Engineer: The target is a putative nucleotidyltransferase from Bacteroidota.

Target sequence: MEIINIHTKTLERLCQKYSVKRMYVFGSVTTPLFTQESDLDFLIDFDDKLDFATYANNFFLLQEELSNLFHRKIDLITEKSLRNPYLIESINASKKMIYGSE

Starting minibinder: NEEEEELEEVLEEIREIIEEAAEAESEEELEELIEEIVEIIMEALGDSDEEKALRKYAQFMDFFDQFAKSKSEEDKAIFIAAAMRLVEKMLQ

Predicted starting complex, target first:
Amino acid sequence: MEIINIHTKTLERLCQKYSVKRMYVFGSVTTPLFTQESDLDFLIDFDDKLDFATYANNFFLLQEELSNLFHRKIDLITEKSLRNPYLIESINASKKMIYGSE
Amino acid sequence: NEEEEELEEVLEEIREIIEEAAEAESEEELEELIEEIVEIIMEALGDSDEEKALRKYAQFMDFFDQFAKSKSEEDKAIFIAAAMRLVEKMLQ
């Protein structure tokens, strides 16, 4: 989690820039198994009013900027995409909010 | 080379399924096509991790849900390109 905390201001700016209402990290970054080779897993919620072209563009630009910021592969999953109960339970077990409010 | 040709064949197969999914008439048909896309990707990666497959499925469903809100012909082309970009990133 230290790698996340040192970038708090930059993450807030990226969320505002790309219309992200809420951002969590989950998975290995929240555990002692996290290494320099680990992916970073983010759960995000975009603004409801984005048209598809803007939504897709923001998704890929955010992913690229996070990859550049953290120097590793970024996995982005949106809250609206979560329908499978096992995936929901797995993510909820480790997720930690880093931007926004419930 | 052979690896690049095999990757191109996988991408072409997935592209055909994405194009079919963009025309799906029911949620059940869409879900089946996305499951097929994810199965091909996981096989190409040599990965049997069920959670990783579920994450990929969720990412594709998200893009399709956002596309379904628009359904314009302009957005269809943008969607297919975006979905293929997602496939390429997953296969890296």

Analyst: Every structure and outcome here is computed, with nothing measured.

Engineer: Where does the binder candidate Arg55Asn + Arg85His stand relative to the starting design?

Analyst: Far behind in predicted binding. Binder Arg55 forms salt bridges with target Asp41 and Asp75 and lies against Phe26 and Ile77. The short, neutral asparagine keeps only the Ile77 contact, and binder Gln59 loses a hydrogen bond. His85 still meets target Phe60, so the lost salt bridges are the likelier cause.

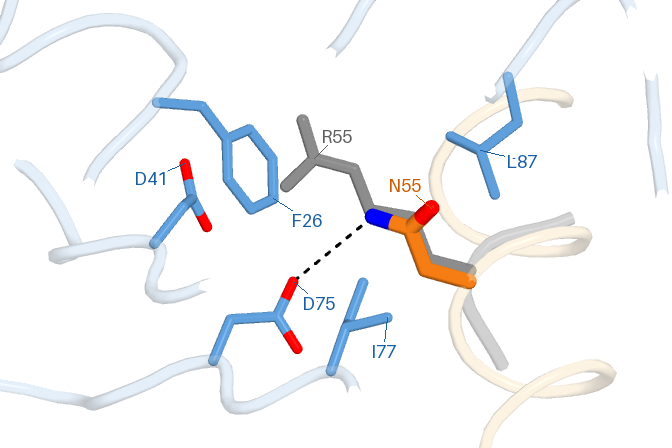
Arg55Asn, with the old side chain gray, the new one orange, and target residues including Phe26, Asp41, Asp75 and Ile77 blue. In every panel, a dashed line is a polar contact in that particular model; the text follows the consensus of the predictions, so the two can differ.

Engineer: If we swap in Asp65Leu + Gln66Ile + Lys89Glu, does the binder hold on differently?

Analyst: Yes, it is predicted to lose hold. Leucine cannot keep binder Asp65's salt bridge to target Arg83. Ile66 still meets target Phe52 and Tyr55, and Glu89 still meets target Phe60. The missing charge pair may matter, but no substitution is isolated.

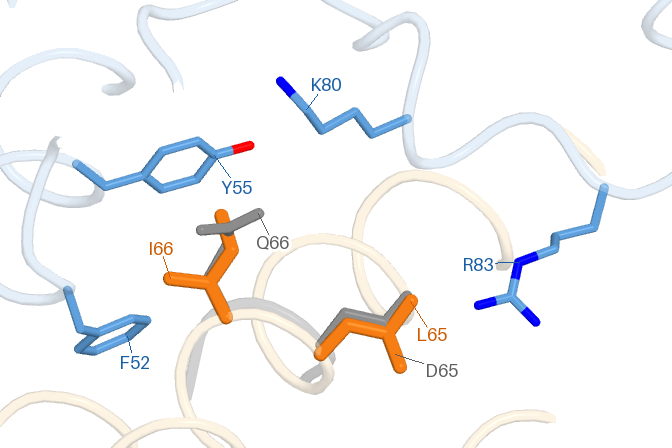
Gln66Ile and Asp65Leu with target Phe52, Tyr55, Lys80 and Arg83.

Engineer: What would you expect from Glu51Lys?

Analyst: Expect weaker binding, likely. Lysine keeps the hydrogen bond to target Ser90 and adds contact with Tyr86, while binder Arg55 reaches target Leu87. These contacts do not explain the decline.

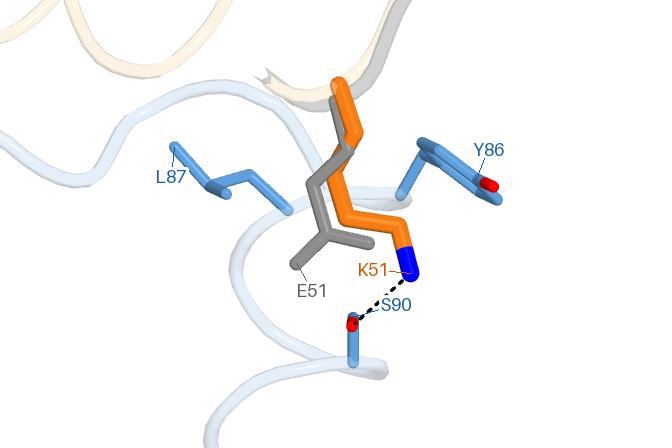
Glu51Lys with target Tyr86, Leu87 and Ser90.

Engineer: Does Gln59Lys + Lys89Tyr give the target a stronger partner?

Analyst: Yes, a stronger one by prediction, and it becomes the incumbent. Binder Gln59 hydrogen-bonds to target Asp75 and the Leu76 backbone; lysine instead pairs its charge with that aspartate and rests on target Ile77. Tyr89 trades contact with target Phe60 for Gln63 and Lys73, plus a hydrogen bond to the Ile74 backbone. Either substitution could supply the gain.

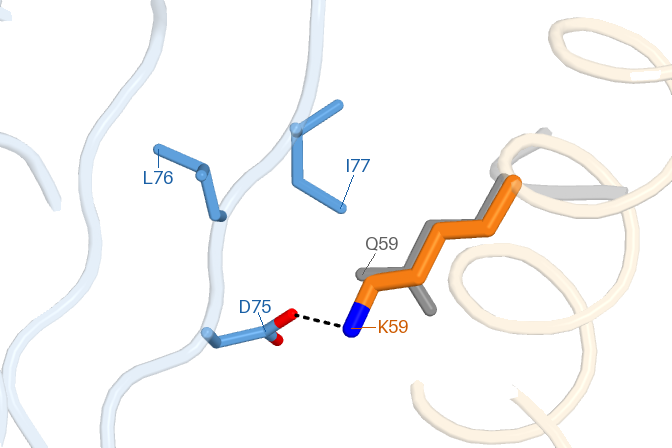
Gln59Lys with target Asp75, Leu76 and Ile77.

Engineer: State how Arg55His + Ala58Tyr + Lys59Tyr alters the interaction.

Analyst: The modelled interaction is greatly diminished. Binder positions 55 and 59 exchange their salt bridges for hydrogen bonds, and position 58 moves from target Ser81 to Leu87. Tyr59 makes extensive contact along the target strand from Ile74 to Ile77, but apparently cannot offset the lost charge pairing and the contacts that binder Glu51 and Leu54 give up.

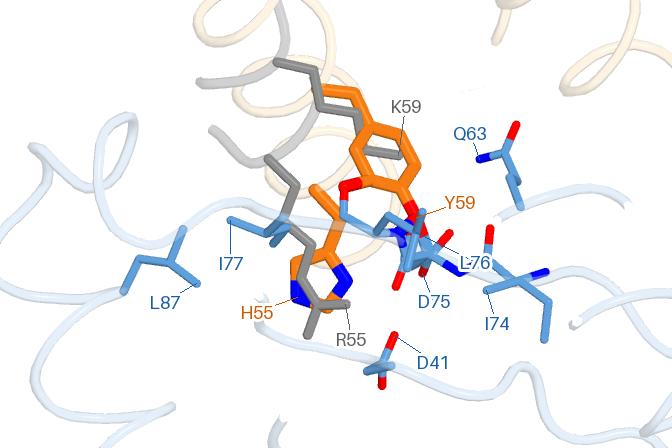
Lys59Tyr and Arg55His with target Asp41, Ile74, Asp75, Leu76 and Ile77.

Engineer: Where does Lys59Met + Asp75Leu + Met90Gln stand against the incumbent?

Analyst: Far behind, as predicted. Met59 touches target Phe59 but loses the salt bridge to target Asp75. At the binder's own position 75, leucine loses a faint contact with target Phe52. Gln90 gains a backbone hydrogen bond to target Lys73, but binder Asp62 and Ile78 lose packing. Removing the positive charge plausibly contributes.

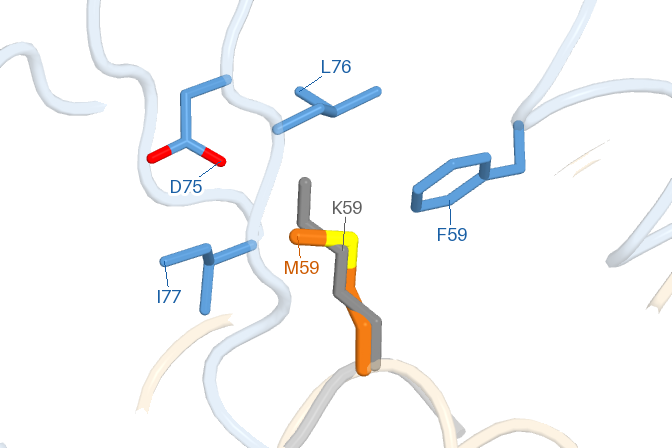
Lys59Met with target Phe59, Asp75, Leu76 and Ile77.

Engineer: With Glu27Gln + Asp75Phe + Phe79Tyr, does the binder's hold change?

Analyst: Yes, it is predicted to hold on better, and this candidate is carried forward. Gln27 drops the salt bridge to target Arg83, Phe75 only grazes target Phe52, as the aspartate does, and Tyr79 loses steady contact with that same ring. The contacts leave this gain unexplained.

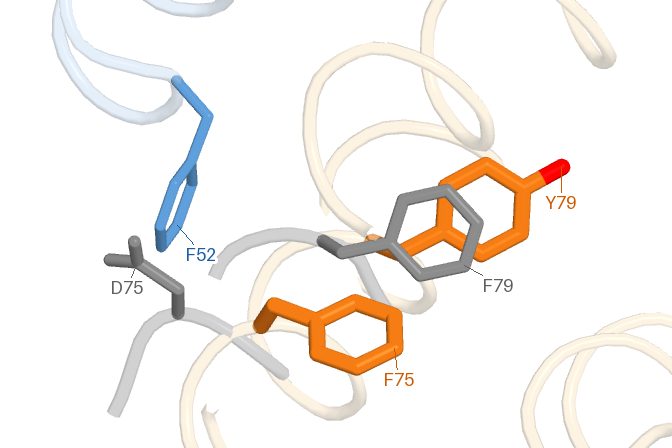
Asp75Phe and Phe79Tyr with target Phe52.

Engineer: What should I expect from Gln66Asp + Ala82Leu?

Analyst: Expect much weaker binding. In the incumbent, Gln66 lies against target Tyr55, and Ala82 against target Phe60. The candidate cannot be placed reliably, so its contacts are unknown. A charge beside one aromatic ring, or extra bulk beside the other, could be responsible.

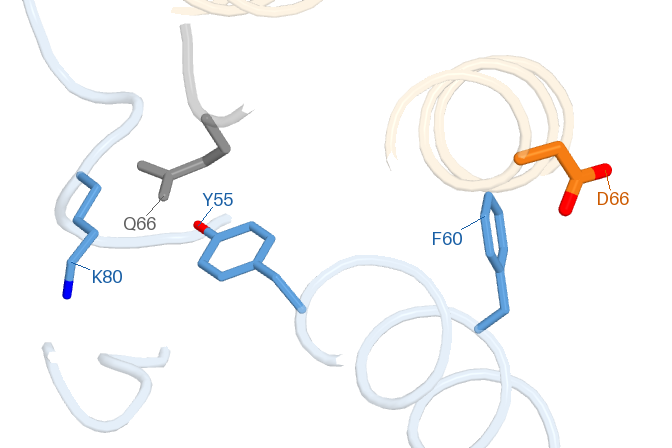
Gln66Asp, laid onto the earlier design's pose, with target Tyr55, Phe60 and Lys80.

Engineer: Does Ala58Gln + Gln66Phe + Phe67Val make a stronger partner?

Analyst: No, a far weaker one in the predictions. Gln58 reaches beyond target Ser81 to the backbone of Arg83 and Asn84, and Phe66 meets target Phe52 as well as Tyr55. However, Val67 loses contact with target Phe52 and Ala56, and binder Asp62 loses its hydrogen bond to target Thr78. Growing position 58 and shrinking 67 may both disturb the fit.

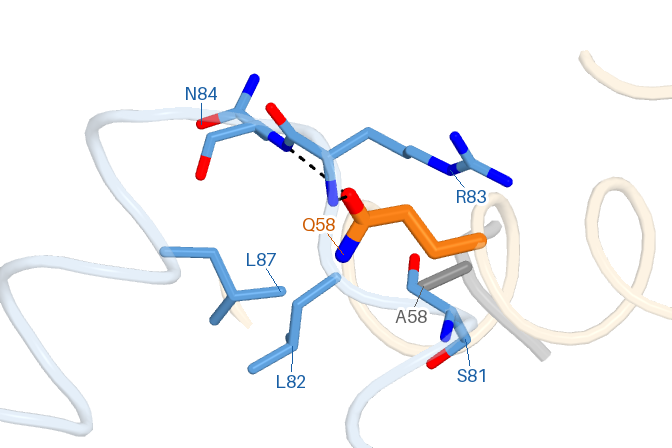
Ala58Gln with target Ser81, Leu82, Arg83 and Asn84.

Engineer: How does Ala58His + Asp62Ile + Ile78Val alter the interaction?

Analyst: The computed interaction is sharply diminished, and no dependable bound arrangement emerges. Isoleucine cannot make binder Asp62's hydrogen bonds to target Tyr55 and Thr78, histidine adds bulk by target Ser81, and valine shortens a side chain touching target Phe52. Any of these might contribute.

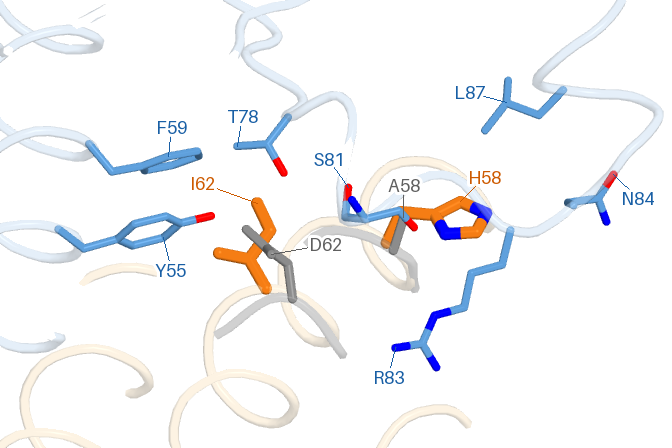
Asp62Ile and Ala58His with target Tyr55, Thr78, Ser81 and Arg83.

Engineer: Where does Arg85Gln stand?

Analyst: About level with the incumbent in predicted binding, and it is not kept. Both side chains rest on target Phe60, suggesting that this contact needs no positive charge.

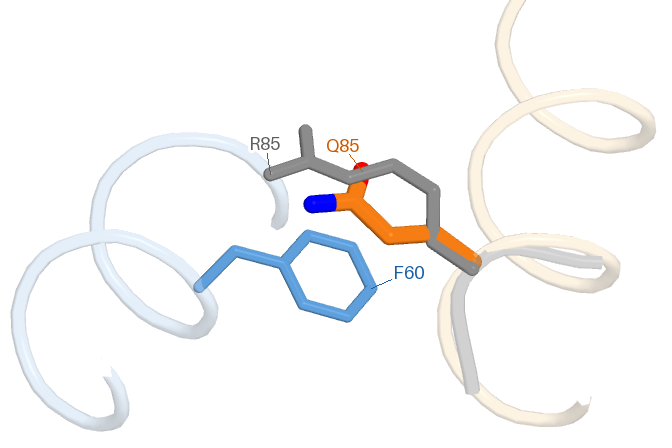
Arg85Gln with target Phe60.

Engineer: If we swap in Tyr79Phe, does the binder hold differently?

Analyst: Yes, its predicted hold weakens. Phenylalanine regains contact with target Phe52, while binder Met90 loses a backbone hydrogen bond to target Lys73. This lone reversal supports tyrosine at 79, though the local contacts do not show why its hydroxyl helps.

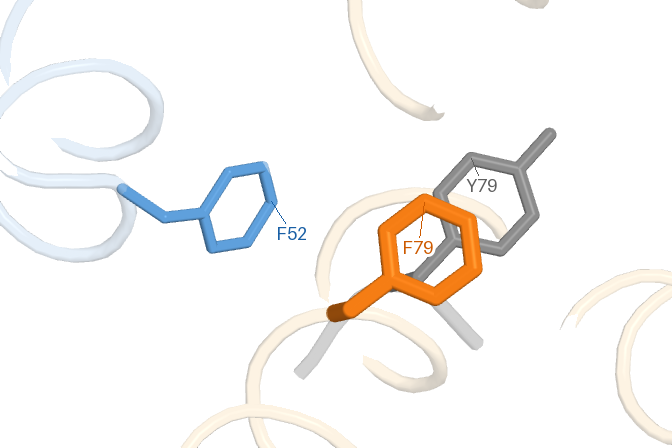
Tyr79Phe with target Phe52.

Engineer: What would you expect from Ser70Thr + Ala77Glu + Met90Glu?

Analyst: Expect roughly unchanged binding, so the incumbent stays. Thr70 has less contact with target Phe52 than serine does, and position 77 remains off the interface. Glu90 loses the backbone hydrogen bond to target Lys73 and approaches the like charge of target Asp75. Binder Gln92 picks up that bond, perhaps compensating.

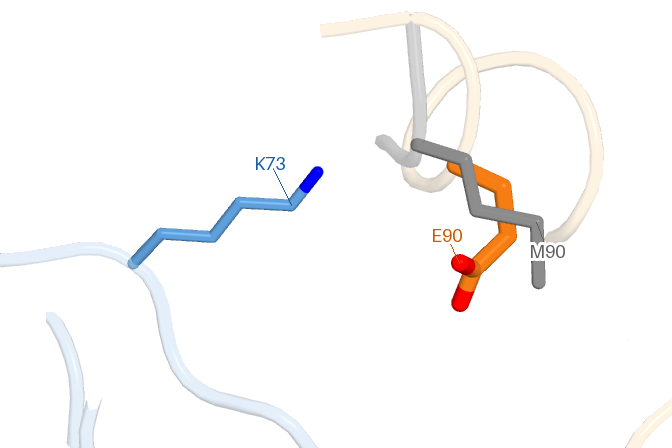
Met90Glu with target Lys73.

Engineer: Does Phe75Asp give the target a stronger partner?

Analyst: Yes, a stronger one as modelled, and it becomes the incumbent. The restored aspartate sits against target Phe52, which phenylalanine only brushes. A polar residue may suit this apparently peripheral spot, and the earlier gain probably owes more to the substitutions accompanying Asp75Phe.

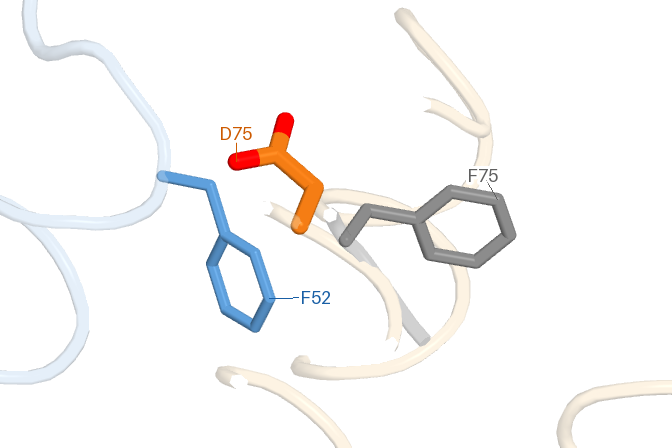
Phe75Asp with target Phe52.

Engineer: State how Leu7Arg + Gln66His + Tyr79Phe alters the interaction.

Analyst: It is predicted to be greatly diminished. Position 7 has no steady target contact either way. His66 keeps target Phe52 and Tyr55, and Phe79 touches target Phe52, as Tyr79 now does. Binder Lys59, Asp62 and Phe63 each lose some packing, which suggests a shifted fit. Tyr79Phe, already unfavorable alone, may share the blame.

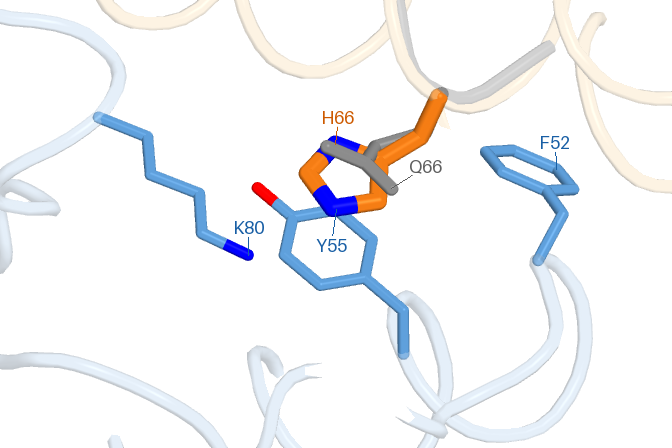
Gln66His with target Phe52, Tyr55 and Lys80.

Engineer: Where does Ala58Glu stand relative to the incumbent?

Analyst: Far behind in predicted binding. Alanine sits against target Ser81; glutamate instead reaches Leu82 and hydrogen-bonds to the backbone of Arg83 and Asn84. Meanwhile binder Glu51, Leu54 and Lys59 lose their links to target Ser90, Tyr86 and Ile77, respectively. Every candidate with a larger residue at 58 fares badly, so a small one probably lets the helix seat properly.

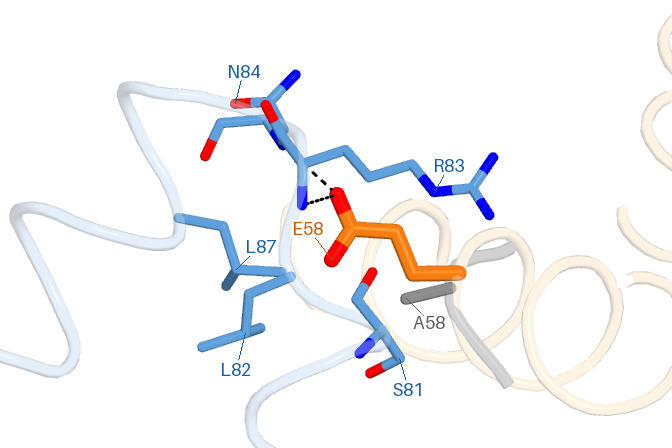
Ala58Glu with target Ser81, Leu82, Arg83 and Asn84.

Engineer: With Arg55Gly + Phe67Gln + Met90Leu, does the binder hold on differently?

Analyst: Yes, it is predicted to lose much of its hold, and its placement becomes uncertain. Glycine removes the side chain that pairs with target Asp41 and Asp75, and can destabilize a helix. Glutamine replaces the ring that meets target Phe52. Both seem likelier causes than Met90Leu, since that position bonds to target Lys73 through its backbone.

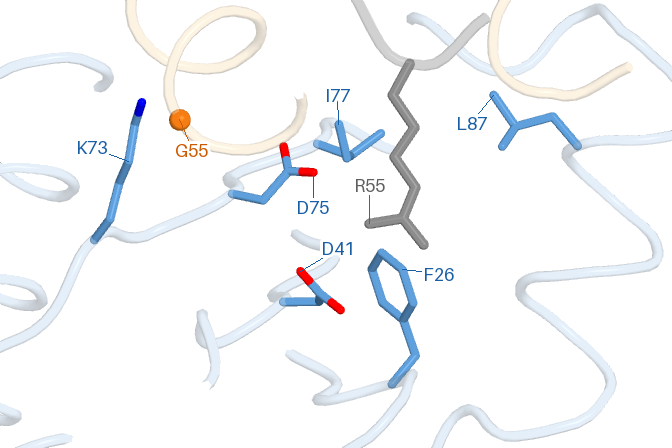
Arg55Gly, laid onto the earlier design's pose, with target Phe26, Asp41, Asp75 and Ile77.

Engineer: Which design is best overall?

Analyst: The one carrying Glu27Gln + Gln59Lys + Phe79Tyr + Lys89Tyr. It is predicted to bind far better than the start, with a confidently modelled interface.

Final sequence: NEEEEELEEVLEEIREIIEEAAEAESQEELEELIEEIVEIIMEALGDSDEEKALRKYAKFMDFFDQFAKSKSEEDKAIYIAAAMRLVEYMLQ

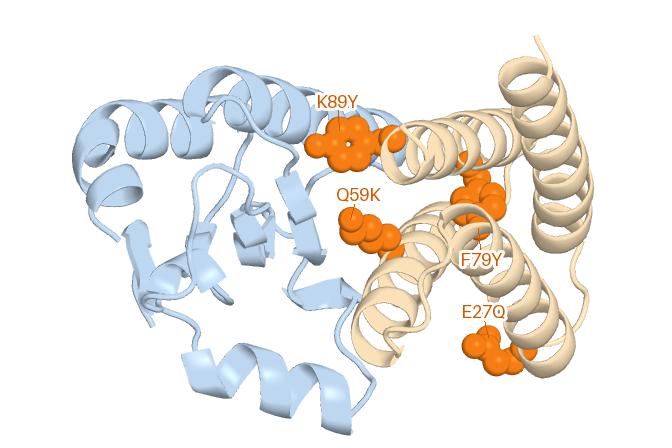
The final complex, with the target pale blue, the binder pale orange, and side chains that differ from the start as orange spheres.

Engineer: What does this target want from a binder?

Analyst: The predictions favor long, positive side chains on the binder's third helix: Arg55 facing target Asp41 and Asp75, and Lys59 sharing the latter. That helix also keeps Glu51 by target Ser90, a small Ala58 against target Ser81, and Asp62 hydrogen-bonding to target Tyr55 and Thr78.

Binder Phe63, Gln66, Phe67, Ile78, Ala82 and Leu86 form a mostly hydrophobic cover over target Phe52, Tyr55, Phe59 and Phe60. On the binder's fourth helix, the predictions prefer aspartate at 75 and tyrosine at 79 over phenylalanine, retain Tyr89 reaching the target's Ile74 backbone, and tolerate glutamine at 85.

They disfavor reversing the charge at binder position 51, and candidates that enlarge 58, remove the positive charge at 55 or 59, or lose the ring at 67. Most of that evidence comes from combined substitutions, but it repeatedly suggests that new contacts are a poor trade when they unsettle this central helix.